Mutating a nanobody against a Mycoplasma esterase

The target is putative esterase/lipase 1 from Mycoplasma pneumoniae: MRLEIENGLEFVCDPFLNERGKIFFLHAFTGNITNKLSFRTHFKDYSFYGINFPGHGNSVIHNQSELDFNFWIKLVQQFFNKYQLKNVVLFGHSIGGGLAIALTQVLTKEQIKGIILEAPLNPGIRATPPSIISALVPDTNEDFEAVQRALIYNIEQRFGANFKDFCAKQKQKMIQKYAPLKVMLQPEQAEQRLQLIDAAFKRLSYPTLWIHGQEDGIVRYLPSKAYLESLHNPLIELVGLSNTAHTTFFEQPQQFLQLVEQFLNKLNK

The starting nanobody, numbered sequentially along its chain, is: QVQLVESGGGLVQAEGSLRLSCLVSGDKFIFALLGWYRQAPGKQREFVARISWLGTTKYADSVRGRFTISKDNSKKTLYLQMGSLQPEDTAVYYCRLEYTSDYWGQGTQVTVSS

The predicted pose of the binder on its target:
């Protein structure tokens, strides 16, 4: 995966000759496109695309208006037009999953072939304590520890006695890198993007694979399942993974890849 | 222009078996929610079984354990294998395809004699 930068925007444009299809990855809040390097390697015969949104990866923030969900939508539209992308599978994680859904309202049916969602942002997030959401860019070590437990199933078992020290170090990195992004966590912006995402889910007309950890502490599983059931949409299939939280590809890579491979094969038939 | 054509209905004795087929034309088969419904004389149409595009099945309680829904994507055909048939299973059976719209077949008669 080779990253390029144009006008302060870092991205991947990785075409494959005689491709099986095209995948556009939309990263999570405080994530980046390299979070899916091993995913890209597994699907090497797909053309792969993605943007590091302002403040993520090596993408710069030129002004405050770029820290906005609607601005991210415009960036993706511009990218699709520049590279004349058609028949793309949108792949979104968390807020990037919500973005994939919202993009169905601005991209054409020639541009979108299907959708893969990893723990997507959806109205079920209203069941999550606001303190967990605000702590995605943390203030205290205790806040950050709570977020880590919400993100990854059995995170303390992974680190053992070193969990608190790991969290203290990671908190400093998160603050240093992502403090400017706190504006996106404000209630007004959060509600605005949830309204766009909800409206788009209600009109969704593409085959959609939704993979979600049953122990997800950021976008909780049961409220998300209830939301999906309220849509009565036969095109959306939810797969709940046991012993898995918010980072389903990282936590269950073999199960995740198997589900995605089955879905992609059906799209090509 | 989705069309659904049921076949395999007929007369069968109680405790017998029958296999229904639903051939689907058009391009919606693979990702649709596919199902079987039935309507006995003088009764409302009722759910029998359904299968999602991922292969997840659901059955009405009255048929669980006796009926099996399956599909073949390459043949664009939905199946209902019906076993241990009882006179109460007598009905017109309809296949249904749910996508952004609903599509129904014309139905096939199943009659179970005592």
């Amino acid at each position: 995966m080779r990253l390029e930068i144009e006008n302060g925007l870092e991205f991947v444009c990785d075409p494959f000759l005689n491709e099986r299809g095209k995948i556009f990855f939309l990263h999570a809040f405080t994530g980046n496109i390299t979070n899916k390097l091993s995913f890209r390697t597994h699907f090497k015969d797909y053309s792969f695309y993605g943007i590091n949104f302002p403040g993520h990866g090596n993408s710069v923030i030129h002004n405050q208006s770029e820290l906005d969900f609607n601005f991210w939508i415009k960036l993706v539209q511009q990218f699709f037009n520049k590279y004349q992308l058609k028949n793309v599978v949108l792949f979104g994680h968390s807020i990037g999953g919500g973005l994939a859904i919202a993009l169905t309202q601005v991209l054409t049916k020639e541009q979108i072939k299907g959708i893969i969602l990893e723990a997507p942002l959806n109205p079920g997030i209203r069941a999550t304590p606001p303190s967990i959401i605000s702590a995605l860019v943390p203030d205290t070590n205790e806040d950050f520890e709570a977020v880590q437990r919400a993100l990854i199933y059995n995170i303390e078992q992974r680190f053992g006695a070193n969990f608190k020290d790991f969290c203290a170090k990671q908190k400093q990195k998160m603050i240093q890198k992502y403090a400017p992004l706190k504006v996106m966590l404000q209630p007004e912006q959060a509600e605005q993007r949830l309204q766009l995402i909800d409206a788009a889910f209600k009109r969704l007309s593409y085959p959609t694979l939704w993979i979600h950890g049953q122990e997800d502490g950021i976008v909780r599983y049961l409220p998300s399942k209830a939301y999906l059931e309220s849509l009565h949409n036969p095109l959306i299939e939810l797969v709940g993974l046991s012993n898995t939280a918010h980072t389903t590809f990282f936590e269950q890579p073999q199960q995740f890849l198997q589900l995605v491979e089955q879905f992609l094969n059906k799209l090509n038939k | 222009q989705v069309q659904l054509v049921e076949s395999g209905g007929g007369l069968v004795q109680a405790e017998g078996s029958l296999r229904l087929s639903c051939l689907v034309s058009g391009d919606k088969f693979i990702f649709a929610l596919l199902g079987w419904y039935r309507q006995a004389p003088g009764k409302q149409r009722e759910f029998v079984a359904r299968i999602s595009w991922l292969g997840t099945t659901k059955y009405a309680d009255s048929v669980r354990g006796r009926f099996t829904i399956s599909k073949d994507n390459s043949k664009k055909t939905l199946y209902l294998q019906m076993g241990s048939l009882q006179p109460e299973d007598t009905a017109v059976y309809y296949c249904r395809l749910e996508y952004t719209s609903d599509y129904w077949g014309q139905g096939t008669q199943v009659t179970v004699s005592s």

All structures and binding effects here are computed rather than measured, and they may be mistaken.

Is W53F+G55E neutral for binding? No, it is predicted to be beneficial, and this mutant becomes the current lead. In the binder's CDR2, W53 rests against target L209, E237, F263 and K266 and hydrogen-bonds to the backbone of L235. The smaller phenylalanine keeps only E237 and F263, while position 55 makes no steady contact before or after. These contacts don't explain the gain, and neither mutation can be credited alone.

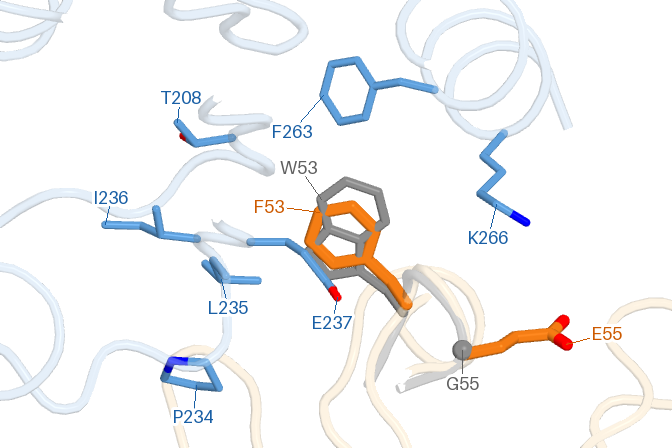
W53F+G55E near target L235, E237 and F263, with old side chains in gray, new ones in orange and target residues in blue. Throughout, dashed lines are the polar contacts of just the one model drawn; the discussion ignores those that don't recur across predictions.

Does I30V+F31Y help or harm binding? It harms predicted binding badly. In CDR1, I30 lies against target K266 and K269, and F31 nestles among P207, F263, K266 and L267. The mutant cannot be placed reliably on the target. Trimming one side chain and adding a hydroxyl to its neighbor may spoil a largely nonpolar fit.

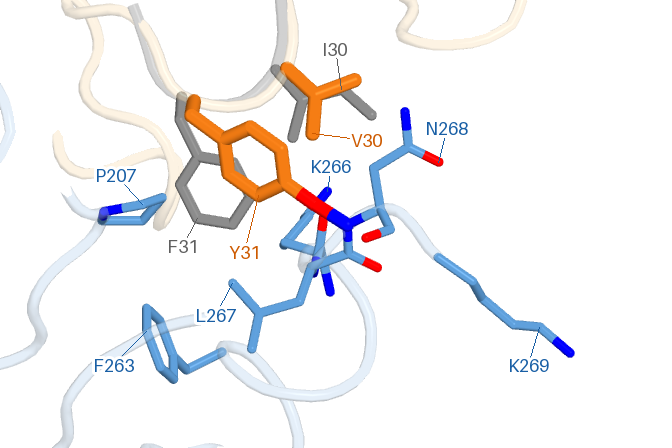
I30V+F31Y beside target P207, F263, K266 and K269.

True or false: would F53W+T56S+E98S outperform the current lead? False, the two are predicted to tie, so the lead stays. W53 regains its old contacts and also packs against target T208 and L235. However, binder T56 and the L54 backbone both hydrogen-bond to target E237 in the lead, and those bonds disappear. In CDR3, S98 touches target P234 as E98 does. Gains and losses plausibly cancel.

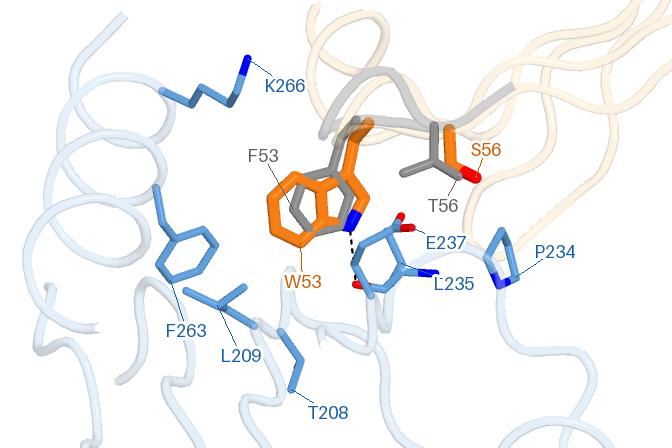
F53W+T56S with target T208, L235, E237 and F263.

Is F31W+L33V+E98F a neutral change? No, it is predicted to be strongly detrimental, with no clear binding position. In the lead, L33 and E98 both touch target P234. Tryptophan may be too bulky for F31's place beside target P207 and F263, though the mutations around P234 could equally be responsible.

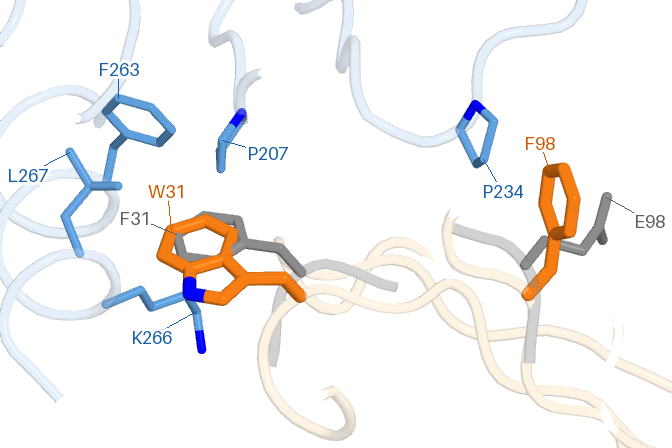
F31W+E98F near target P207, P234 and F263.

Put plainly, does I30T+L54Y help or harm? It harms, by a wide computed margin, and leaves the binder's placement uncertain. Threonine puts a smaller, polar group where I30 meets the target's lysines. Tyrosine may crowd the spot where binder L54 packs against target E237 and bonds to it through the backbone.

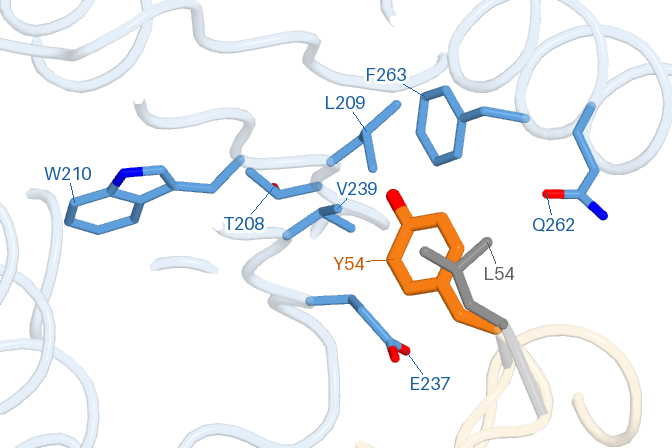
L54Y laid onto the lead's pose, near target L209, E237 and V239.

True or false: would I30V+F53W+L54I beat the lead? False, it is expected to fall far behind, and no dependable complex emerges. Tryptophan is tolerated at binder position 53 in other designs, so suspicion falls on shortening I30 or on branching residue 54 closer to its backbone, next to target E237.

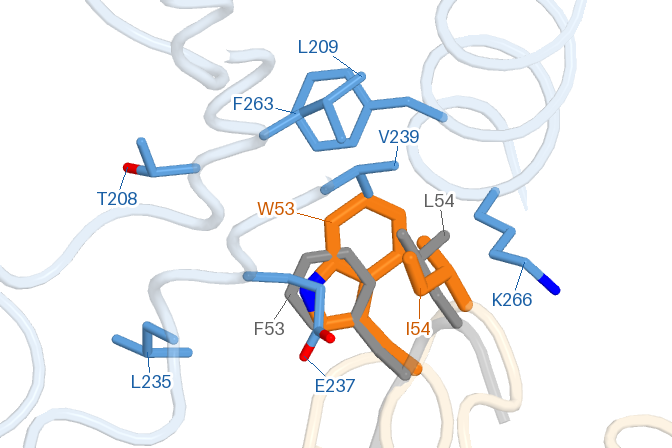
F53W+L54I beside target L209, E237 and F263.

Does F53L+Y99G leave binding unchanged? No, modelled binding is far worse, with no settled arrangement. The lead's F53 contacts target E237 and F263, and its CDR3 residue Y99 covers target L235. Removing both rings probably costs packing surface, and glycine may also loosen the loop.

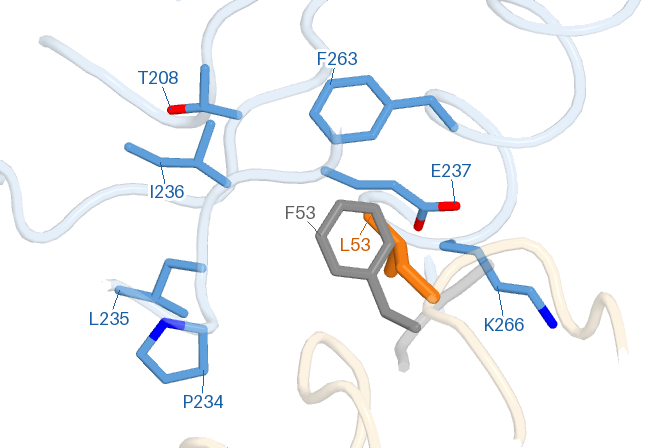
F53L near target L235, E237 and F263.

Is F53Y+Y99F+T100H a help or a hindrance? A major hindrance to predicted binding. The binder gains a hydroxyl near target E237 and F263, loses one near L235, and puts a larger histidine where T100 meets target S205. Without a trustworthy structure for the mutant, the contacts cannot say which matters.

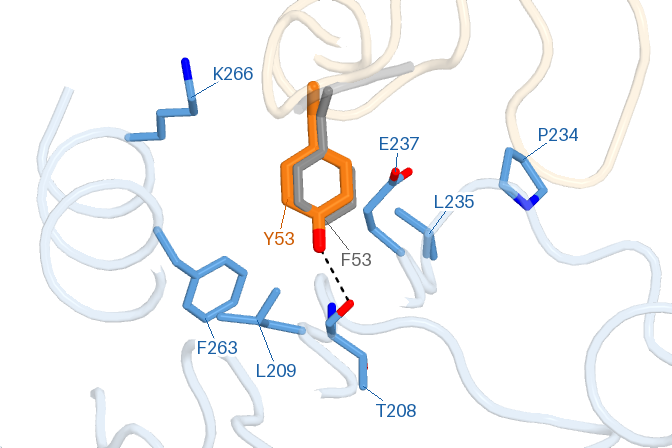
F53Y with target L209, E237 and F263.

True or false: would L54I+T56I+Y99F bind better than the lead? False, it is predicted to do much worse, and its position is unresolved. Isoleucine cannot make T56's side-chain hydrogen bond to target E237, which may contribute. Yet the earlier tie also lacks that bond, so L54I or Y99F may share the blame.

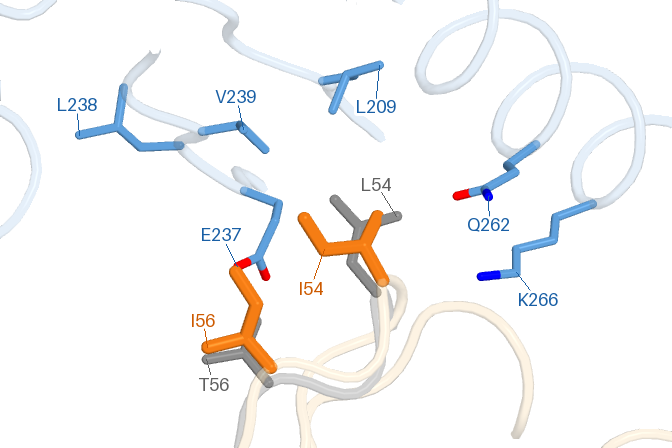
L54I+T56I beside target E237, L238 and V239.

Is S52Y+F53R+T56I neutral as far as binding goes? No, the computed effect is severely detrimental, with no convincing fit. Binder S52 and T56 both hydrogen-bond to target E237, and F53 packs against it. Arginine could in principle pair with that glutamate, but replacing both small donors with larger residues probably disrupts the site.

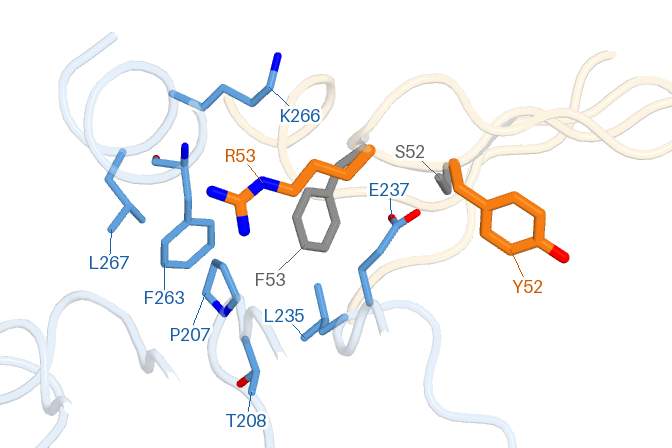
S52Y+F53R laid onto the lead's pose, near target L235, E237 and F263.

Does F53W+T56K+E98S help or harm binding? It helps in the prediction, and this mutant becomes the current lead. W53 again spreads across target T208, L209, L235, E237, F263 and K266 and bonds to the L235 backbone. K56 replaces threonine's hydrogen bond with a salt bridge to target E237, and also hydrogen-bonds to the backbone of target L238. Meanwhile, S98 only grazes target P234, and binder L54 loses its backbone bond.

This mutant differs from the earlier tie only in having lysine instead of serine at position 56. That isolates lysine as the advantage in this setting, most likely through its reach and positive charge.

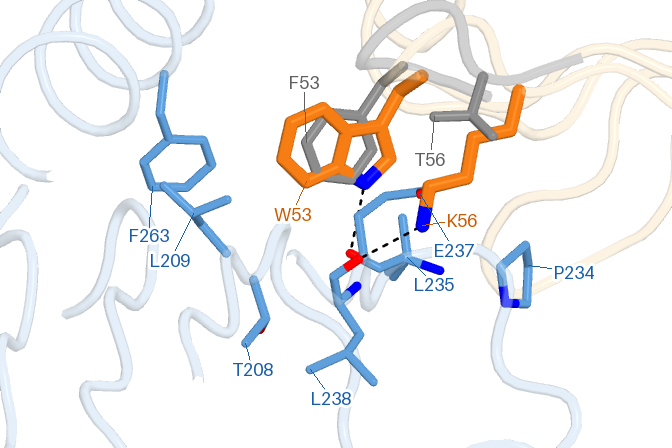
F53W+T56K with target L235, E237, L238 and F263.

True or false: would F31Y+K56Y+Y99K outperform the new lead? False, predicted binding drops sharply, and no reliable interface forms. The binder gives up the charge that pairs with target E237, trades the ring on L235 for a lysine, and again brings a hydroxyl toward P207 and F263. Any of these could hurt.

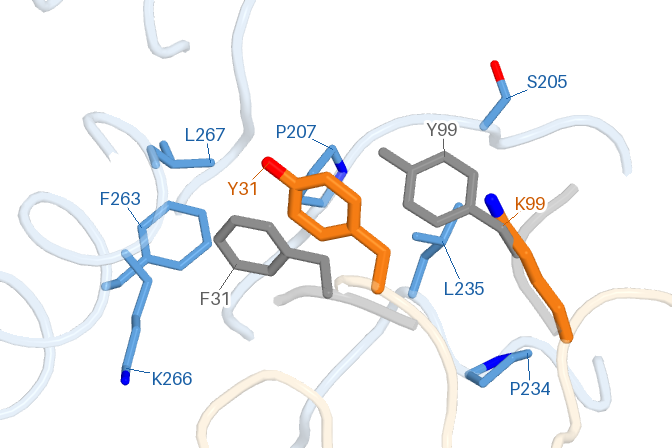
F31Y+Y99K near target P207, L235 and F263.

Is L54K+K56V a neutral swap? No, it is predicted to be very damaging, leaving the binding geometry in doubt. The lead's L54 already touches target E237, but lysine there evidently does not rescue a design lacking K56. The charge's exact position may matter, as may the lost leucine packing.

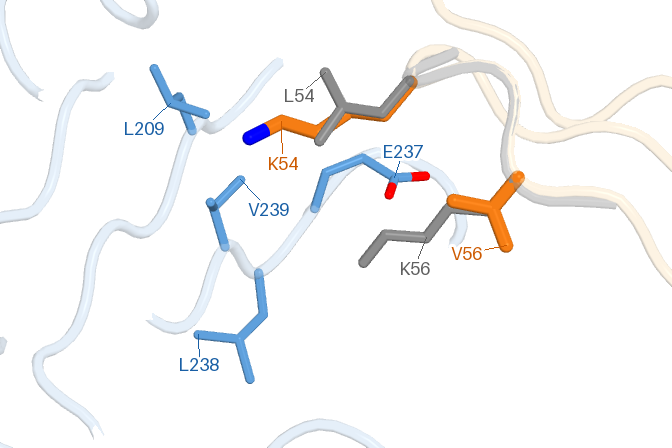
L54K+K56V laid onto the lead's pose, beside target E237, L238 and V239.

Plainly, does I30N+S52H help or harm? It greatly harms modelled binding, and the mutant finds no well-defined position. Asparagine is probably a poor substitute for I30 against the hydrocarbon stems of target K266 and K269, while histidine may not fit where S52 bonds to target E237.

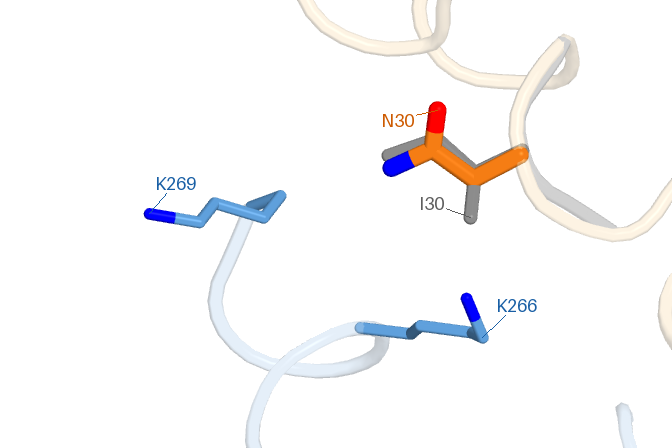
I30N laid onto the lead's pose, next to target K266 and K269.

True or false: would F31Y+W53M+T100L improve on the lead? False, it is expected to be far weaker, with no credible bound structure. Methionine lacks W53's broad ring and the NH that can bond to the target's L235 backbone. Since F53 manages without that bond, losing the ring seems the likelier cost, although F31Y or the larger leucine near target S205 could also account for the drop.

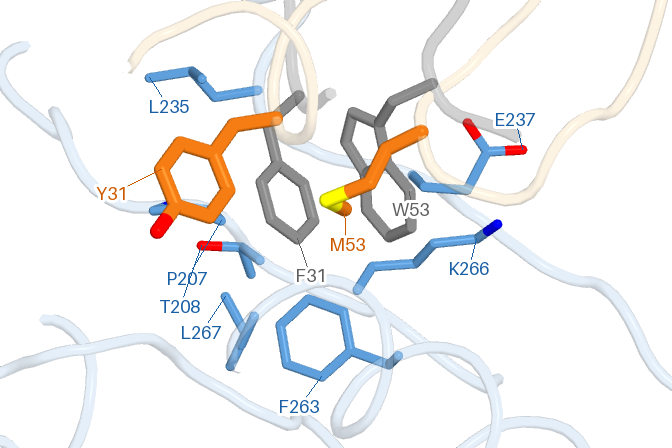
F31Y+W53M with target P207, L235, E237 and F263.

The best design overall carries G55E+T56K+E98S relative to the start, with W53 restored. It has a confidently modelled interface and is predicted to bind far better than the starting nanobody.

Its sequence is: QVQLVESGGGLVQAEGSLRLSCLVSGDKFIFALLGWYRQAPGKQREFVARISWLEKTKYADSVRGRFTISKDNSKKTLYLQMGSLQPEDTAVYYCRLSYTSDYWGQGTQVTVSS

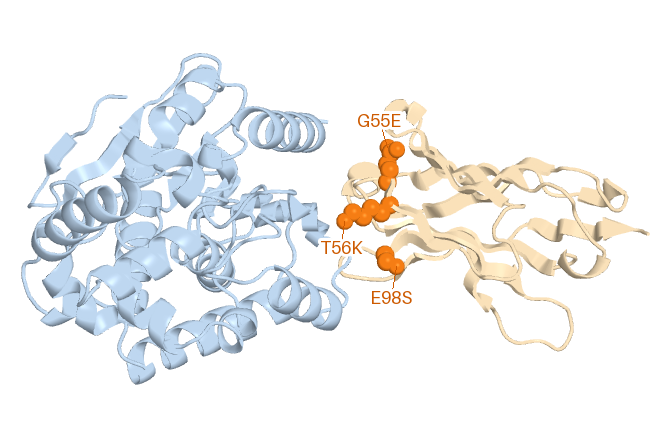
The final complex, with the target in pale blue, the binder in pale orange and the G55E+T56K+E98S side chains as orange spheres.

Against this target, the predictions favor a CDR2 built around target E237: a small hydrogen-bond donor at binder position 52, leucine at 54 and, most clearly, lysine at 56. Position 53 suits tryptophan or phenylalanine against target F263, with tryptophan reaching more of the surface. In CDR1, nonpolar I30 and F31 cover the target's C-terminal helix and tail. Binder L33, Y99 and T100 complete the interface at target P234, L235 and S205 respectively, while binder positions 55 and 98 tolerate change and end up with little or no contact.

The predictions disfavor mutants that shrink I30 or make it polar, enlarge F31 or S52, remove the ring at 53, replace L54 or Y99, or put a hydrophobic residue at 56. Those mutations always come in combination, so each is a warning rather than a proven cause.